Editing a nanobody against a bacterial Rieske protein

The starting design is a 125-residue nanobody set against a bacterial Rieske (2Fe-2S) protein. Every structure and binding effect described here is predicted by computation, not measured.

Target sequence: MVNSQYQREFGTWIIRLQDGRFFAMESRCTHLGCTPSWMESQKKFKCPCHGSGYYITGLNFEGPAPRPMDRFKISIAEDGQLQVDKTIKYPGIPGRESNEVYPQSLLKA

Starting nanobody: QVQLVESGGGSVQAGGSLRLSCVASGDISSIISMGWFRQAPGKEREGVAALLVGSGNTYYADSVKGRFTVSLDNAKNTVYLQMNSLKPEDTALYYCAANTILRVGSDPFSNFNYWGQGTQVTVSA

Computed backbone of the complex, before any changes:
């Protein structure tokens, strides 16, 4: 599930995987910085500028994007709410799933 | 990391005006909101004005509404606080602050985690 509530104001998607884990992803295409759209029926992000496509995990699979979209640190605050620290980034590594490279980017709730 | 440098503080008589400036540097793209806080001697630090960088929405403490205006110059990475109709009770050390933490359900003066050194504002009766 892709939560886009924070995309326009905060440049961030909050994503819940089917296994219940969460991660926060910068809503910024790694090609030239356009904002991709989540296409729910096709289960992909698609960048309108040059056609880059990304899986829900942020892994790029088509178009000119050179690497997966970046993630931010996500945690549970003391009051039980989700929080995202945008100063702590996990940059996407070409050809690699960020779930595997950055297990610390995933939050089990 | 975000660095914040305030300027523009000083002494004025009641009814006067001052404009504070705060230049942000470093990890600018991580900034969600910028704001101004103040602390008078013997009092707790309080939020004065805040601005969401994405929308430009602004928030003010009740005690300053209609007198103070916060604004942002994105080209200069500078937030301003225009203070009009100053009162002696506005005397305080004023801090610029930035928030880089997105937190569900928080109010506009929460989660500020980067702070300037402060600039003194003194308003004489």

Numbering runs sequentially along each chain, without an antibody scheme. The binder's CDR3 lies along a target strand, with Thr100, Leu102 and Val104 making backbone hydrogen bonds to the target's Lys86, Val84 and Leu82. CDR1 rests against target Phe10, Lys86 and Thr87, while CDR2 meets target Glu9. Each design is built from and compared with the template, meaning the best design so far.

Problem: Does S55R/Y114Q weaken or strengthen the predicted grip?

Solution: It weakens it greatly. In the template, CDR2's Ser55 hydrogen-bonds to target Glu9 and CDR3's Tyr114 leans on target Thr87. Arginine might seem a natural partner for glutamate, but this design cannot be placed reliably, leaving the cause unclear. The template stays.

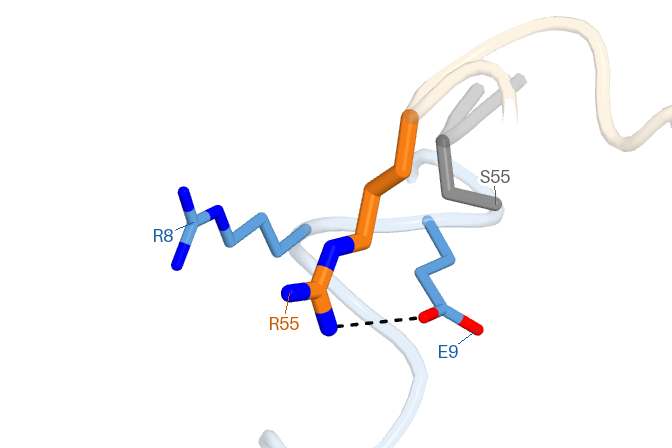
S55R beside target Arg8 and Glu9, with the old side chain gray, the new one orange and target residues blue. Dashes in these pictures mark polar contacts in a single prediction; the text goes by what most predictions agree on, which may be fewer bonds.

Problem: Briefly, D27G/S29E and predicted binding?

Solution: Essentially no effect. In CDR1, Gly27 gives up aspartate's faint contact with target Lys86 and Thr87, and Glu29 only grazes Lys86, as serine does. Binder Ser30 gains a hydrogen bond to that lysine's backbone, without evident benefit. Neither edit is kept.

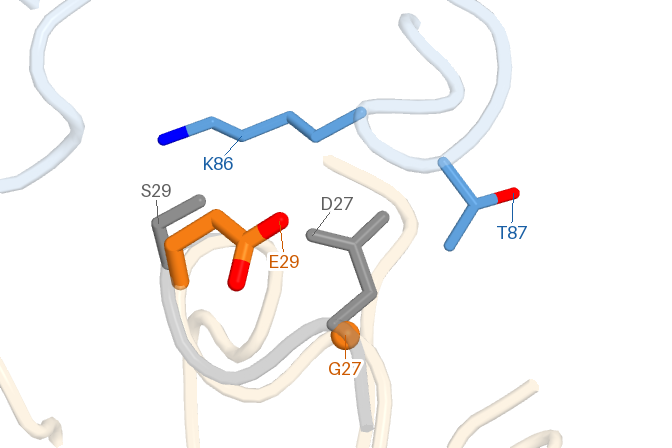
D27G/S29E near target Lys86 and Thr87.

Problem: If we swap in D27Y/G54W/Y114L, is the binder predicted to hold on differently?

Solution: Yes, it holds better. Binder Tyr27 settles against target Thr87, which Leu114 releases. In CDR2, Trp54 replaces glycine's backbone bond to target Glu9 with a bond to the Gln7 backbone, and covers Glu9, Phe10 and Gly11. The added aromatic surface may outweigh binder Ser55's lost hydrogen bonds. This becomes the template.

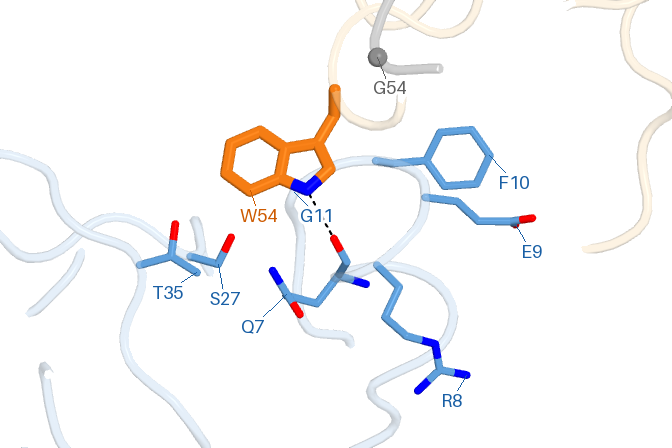
G54W beside the target loop from Gln7 to Gly11.

Problem: Does S30P/S55G loosen or tighten the modelled grip?

Solution: It loosens it sharply. Binder Ser30 rests on target Lys86 and Thr87, and Ser55 on target Glu9, but no dependable arrangement emerges after editing. Proline restricts a backbone and glycine frees it, so either could disturb its loop. The template stands.

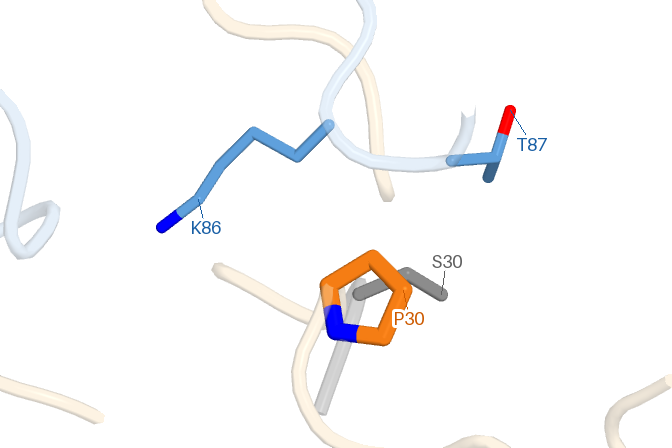
S30P near target Lys86 and Thr87.

Problem: In short, what is expected of W54R/N57T?

Solution: Improved binding. Binder Arg54 preserves tryptophan's coverage and hydrogen-bonds to the backbone of target Arg8 as well as Gln7. Its long arm and multiple donors plausibly suit this loop's carbonyls. Binder Ser55 again bonds to target Glu9, while Thr57 drops asparagine's marginal contact there. Both edits carry forward.

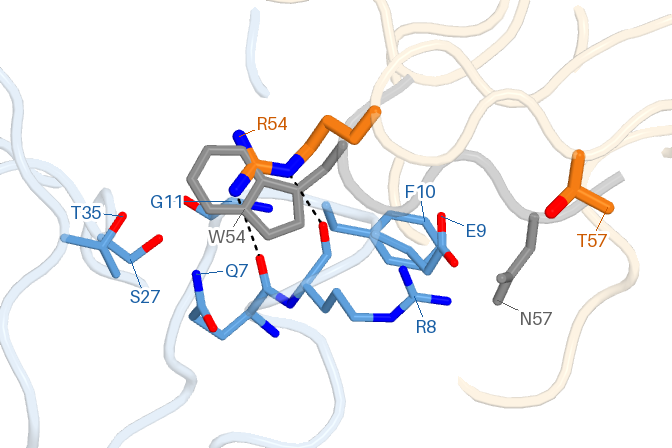
W54R/N57T beside target Gln7, Arg8, Glu9, Phe10 and Gly11.

Problem: With Y27F/R54N/S55A swapped in, does the computed hold change?

Solution: Yes, it is much poorer. Lacking hydroxyls, binder Phe27 and Ala55 still touch target Lys89 and Glu9, respectively, but lose their hydrogen bonds. The shorter Asn54 reaches only target Glu9, and binder Arg103 loses its salt bridge to target Asp79. These polar losses probably add up. The template is unchanged.

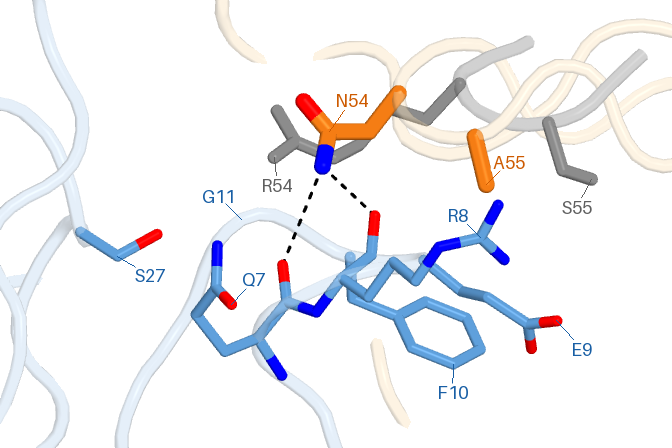
R54N/S55A beside the target loop from Gln7 to Gly11.

Problem: Would S33A/V104I weaken or strengthen the predicted grip?

Solution: It strengthens it. In CDR3, Ile104 retains valine's contacts with target Tyr6 and Leu82 and extends to Ile14, so its extra carbon may fill this hydrophobic patch better. CDR1's position 33 stays off the target, though an indirect contribution is possible. This is the new template.

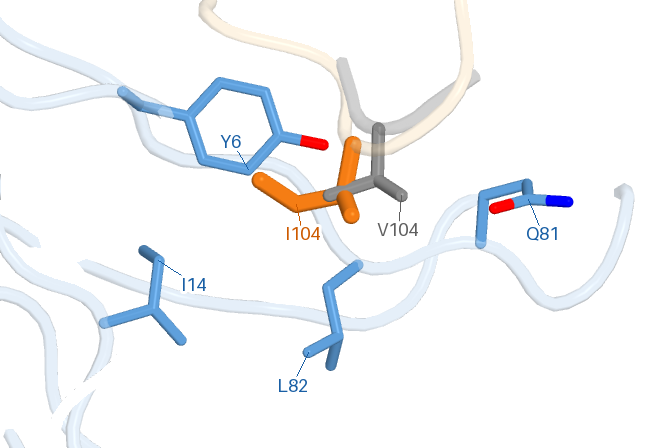
V104I among target Tyr6, Ile14, Gln81 and Leu82.

Problem: Briefly, I32P/I101K/G105F and modelled binding?

Solution: Severely impaired. In the template, binder Ile32 touches target Phe10 and Lys86, Ile101 lies across target Gln83 and Asp85, and Gly105's backbone bonds to target Tyr6. The edits alter rigidity, charge and bulk together, and the uncertain structure cannot separate their effects. None is kept.

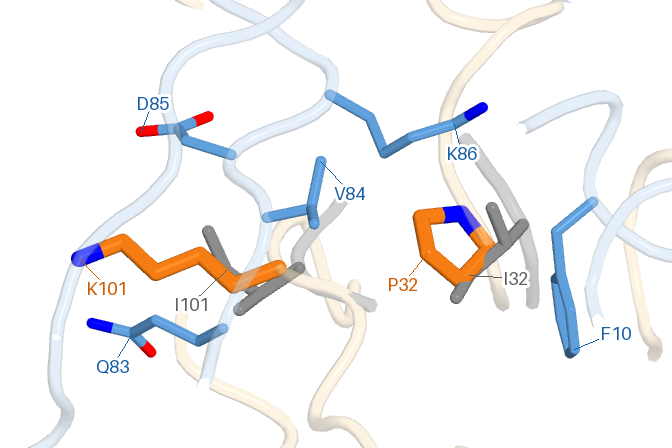
I101K and I32P near target Phe10, Gln83, Asp85 and Lys86.

Problem: If we substitute I101F/I104V, is the hold expected to differ?

Solution: Yes, the binder holds less well. Its Phe101 meets the same target residues as isoleucine, Gln83 and Asp85, while Val104 falls short of target Ile14. That gap is a plausible cause, although the ring may also fit poorly. The template remains.

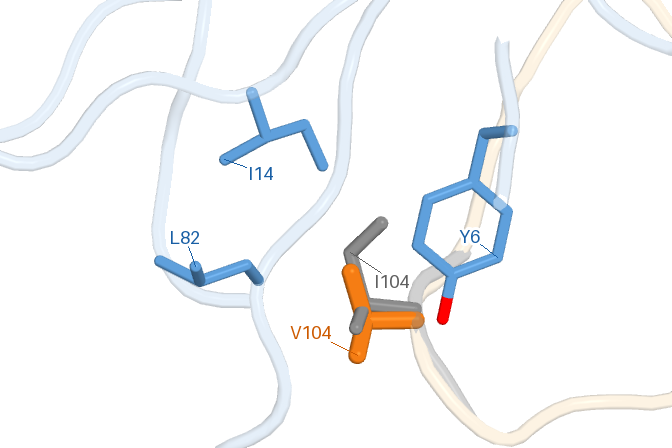
I104V beside target Tyr6, Ile14 and Leu82.

Problem: Does S30W/T100S/I104Y relax or reinforce the computed grip?

Solution: It relaxes it drastically, and the binder's position becomes uncertain. Its Ser30 and Thr100 both lie against target Thr87 in the template, and Ile104 nestles among target Tyr6, Ile14 and Leu82. The new rings may crowd these sites, while serine lacks threonine's methyl group. These edits are dropped.

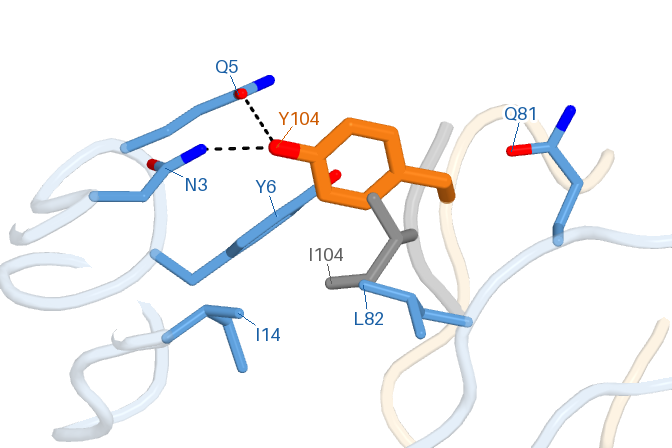
I104Y near target Tyr6, Ile14, Gln81 and Leu82.

Problem: The prediction for Y27D/P108V?

Solution: Much weaker binding. Binder Asp27 skims target Lys86 and Thr87, where the template's tyrosine makes only light contact with Thr87. In CDR3, Val108 loses proline's contact with target Phe10, and binder Ser55 loses its backbone bond to target Glu9. Proline may help shape CDR3, since the contact changes seem modest for this drop. The template stays.

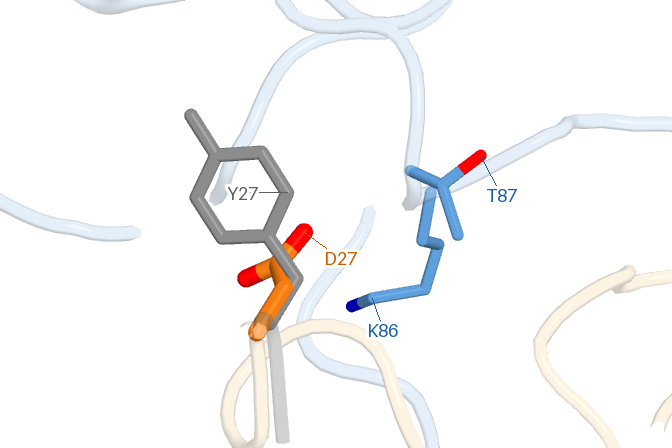
Y27D near target Lys86 and Thr87.

Problem: Swapping in N99D/D107E/N111G, does the modelled binder hold any differently?

Solution: Yes, it holds better. None of these CDR3 positions steadily touches the target, before or after. Binder Leu102 gains contact with target Val84, and Arg103 shifts to target Gln81, leaving its Asp79 salt bridge. Binder Pro108 leaves target Phe10. The loop may settle more favorably, but the contacts offer no clear explanation. This becomes the template.

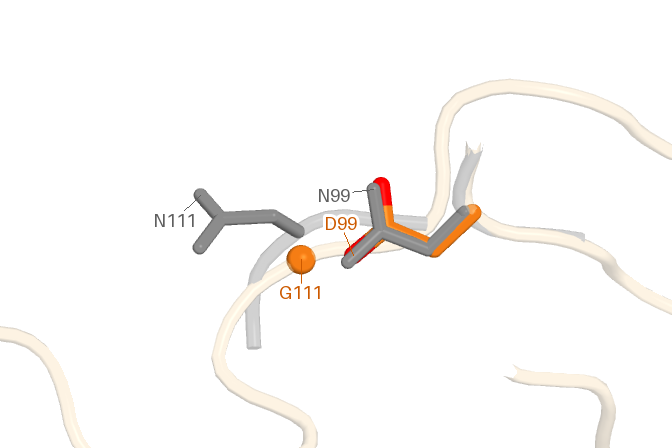
N99D and N111G, with no target residue close enough to be drawn.

Problem: Is Y27F/L102W expected to weaken or strengthen the grip?

Solution: It weakens it greatly, leaving no trustworthy placement. Binder Leu102 occupies a largely hydrophobic hollow formed by target Tyr6, Phe10, Thr12 and Val84, which tryptophan may overfill. Binder Tyr27, beside target Thr87, also loses its hydroxyl. Neither edit survives.

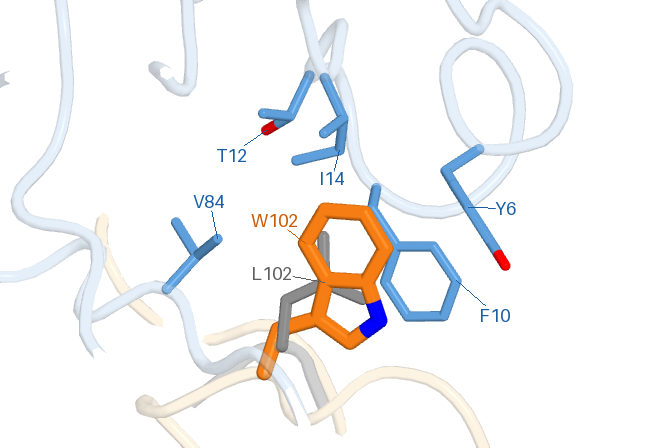
L102W among target Tyr6, Phe10, Thr12 and Val84.

Problem: Briefly, S30I/L52I/L102M and computed binding?

Solution: Heavily impaired, with the docking unresolved. Methionine keeps binder position 102 hydrophobic but lacks leucine's branching, so shape may matter in the hollow. The new isoleucines could equally be responsible, replacing binder Ser30 beside target Lys86 and Thr87, and Leu52 beside target Glu9. The template stands.

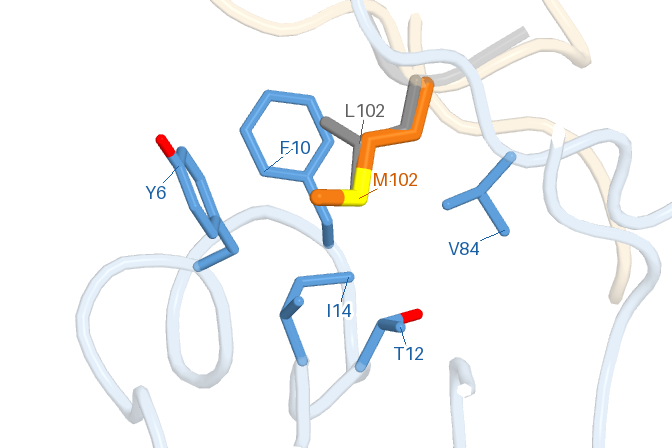
L102M among target Tyr6, Phe10, Thr12 and Val84.

Problem: If we introduce L52M/R54A/I101F, does the predicted hold change?

Solution: Yes, it falls steeply. Binder Leu52 and Arg54 both contact target Glu9 in the template, and alanine cannot reproduce arginine's reach to the target's Arg8 backbone. Phe101 again puts a ring on the CDR3 strand. Without a credible structure, these explanations remain tentative. The template is retained.

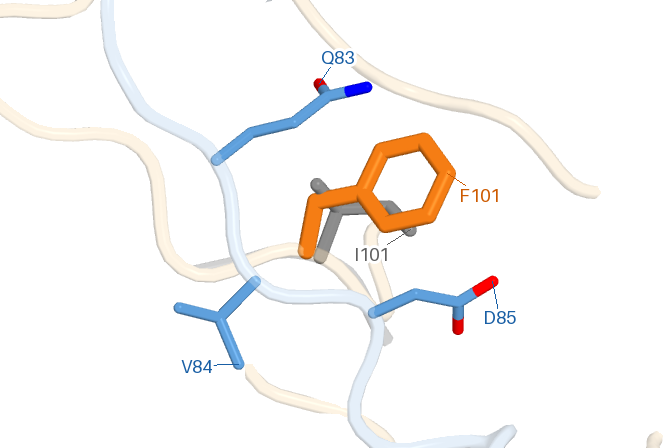
I101F beside target Gln83, Val84 and Asp85.

Problem: Does Y27D/I101F/I104V slacken or tighten the expected grip?

Solution: It slackens it severely, and no firm binding arrangement appears. The design repeats the earlier unfavorable CDR3 pair and also removes the binder's ring from target Thr87. That removal may deepen the loss, though the template has changed in between. Nothing carries forward.

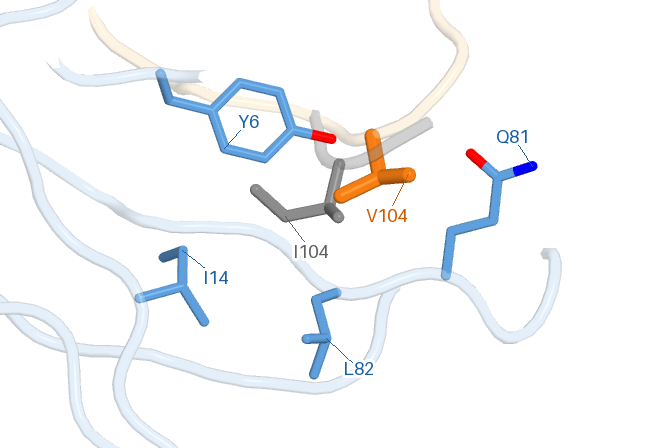
I104V near target Tyr6, Ile14, Gln81 and Leu82.

Problem: In brief, what is predicted for R54G/I104T?

Solution: Far poorer binding. Binder Gly54 bonds to target Glu9 through its backbone but loses arginine's bond to target Arg8. Thr104 adds a hydrogen bond to the target's Leu82 backbone yet misses Ile14, and binder Leu102 loses its side-chain contact with target Val84. The new bonds apparently cannot repay the lost packing. The template remains.

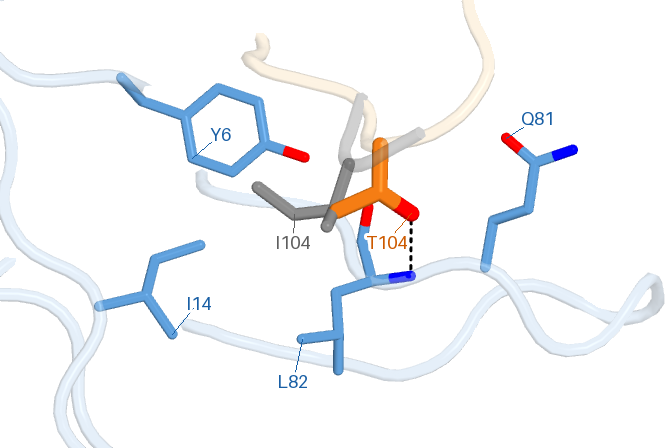
I104T beside target Tyr6, Ile14, Gln81 and Leu82.

Problem: With R54M/I101Y/L102Y in place, is the binder modelled to hold differently?

Solution: Yes, it holds far worse and cannot be positioned with assurance. At binder position 54, methionine lacks arginine's side-chain donors for the target's Arg8 backbone. Adjacent tyrosines may crowd CDR3 against the target's Gln83, Val84 and Asp85. These edits are discarded.

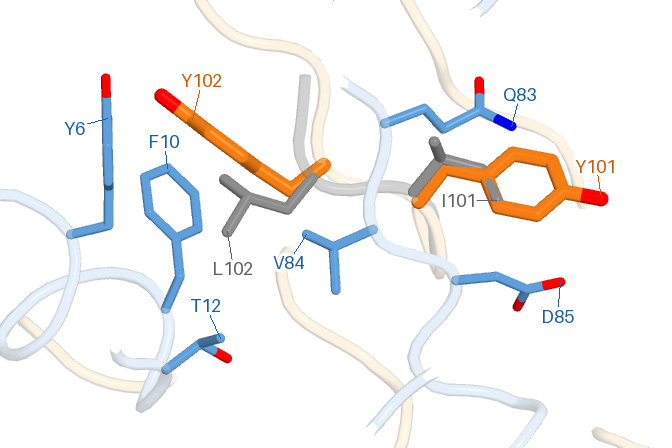
L102Y and I101Y near target Tyr6, Phe10, Thr12, Gln83, Val84 and Asp85.

The best design overall carries D27Y/S33A/G54R/N57T/N99D/V104I/D107E/N111G/Y114L. It is predicted to bind far better than the start, with a confidently modelled interface.

Final nanobody: QVQLVESGGGSVQAGGSLRLSCVASGYISSIIAMGWFRQAPGKEREGVAALLVRSGTTYYADSVKGRFTVSLDNAKNTVYLQMNSLKPEDTALYYCAADTILRIGSEPFSGFNLWGQGTQVTVSA

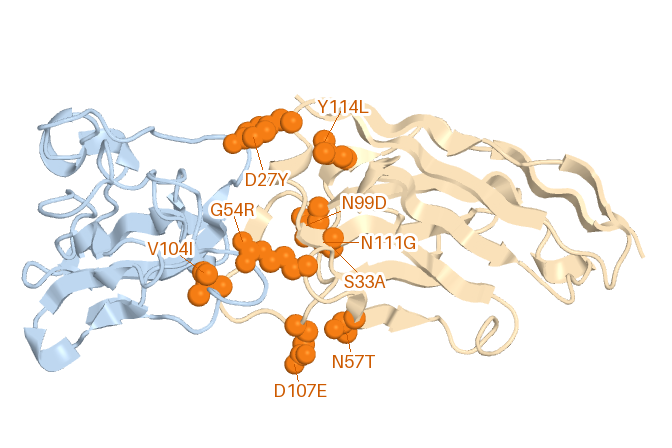
The final complex, with the target pale blue, the binder pale orange and side chains that differ from the start as orange spheres.

Because edits always come in groups, preferences at single positions are inferences. The predictions favor a CDR3 that pairs its backbone with the target strand from Leu82 to Lys86. Binder Thr100 and Ile101 lie along that strand, Leu102 fills the hollow by target Tyr6, Phe10, Thr12 and Val84, and Ile104 reaches target Ile14. Branched aliphatic side chains appear to suit positions 101, 102 and 104, while Arg103's salt bridge seems dispensable.

In CDR2, the predictions favor a large hydrogen-bond donor at 54, such as arginine, with Leu52 and a small, polar Ser55 beside target Glu9. In CDR1, they favor Tyr27 and Ser30 near target Thr87, and Ile32 against target Phe10. They argue against aromatic rings at binder positions 101, 102 and 104, shrinking 54 or 104, introducing proline into CDR1, and replacing Pro108.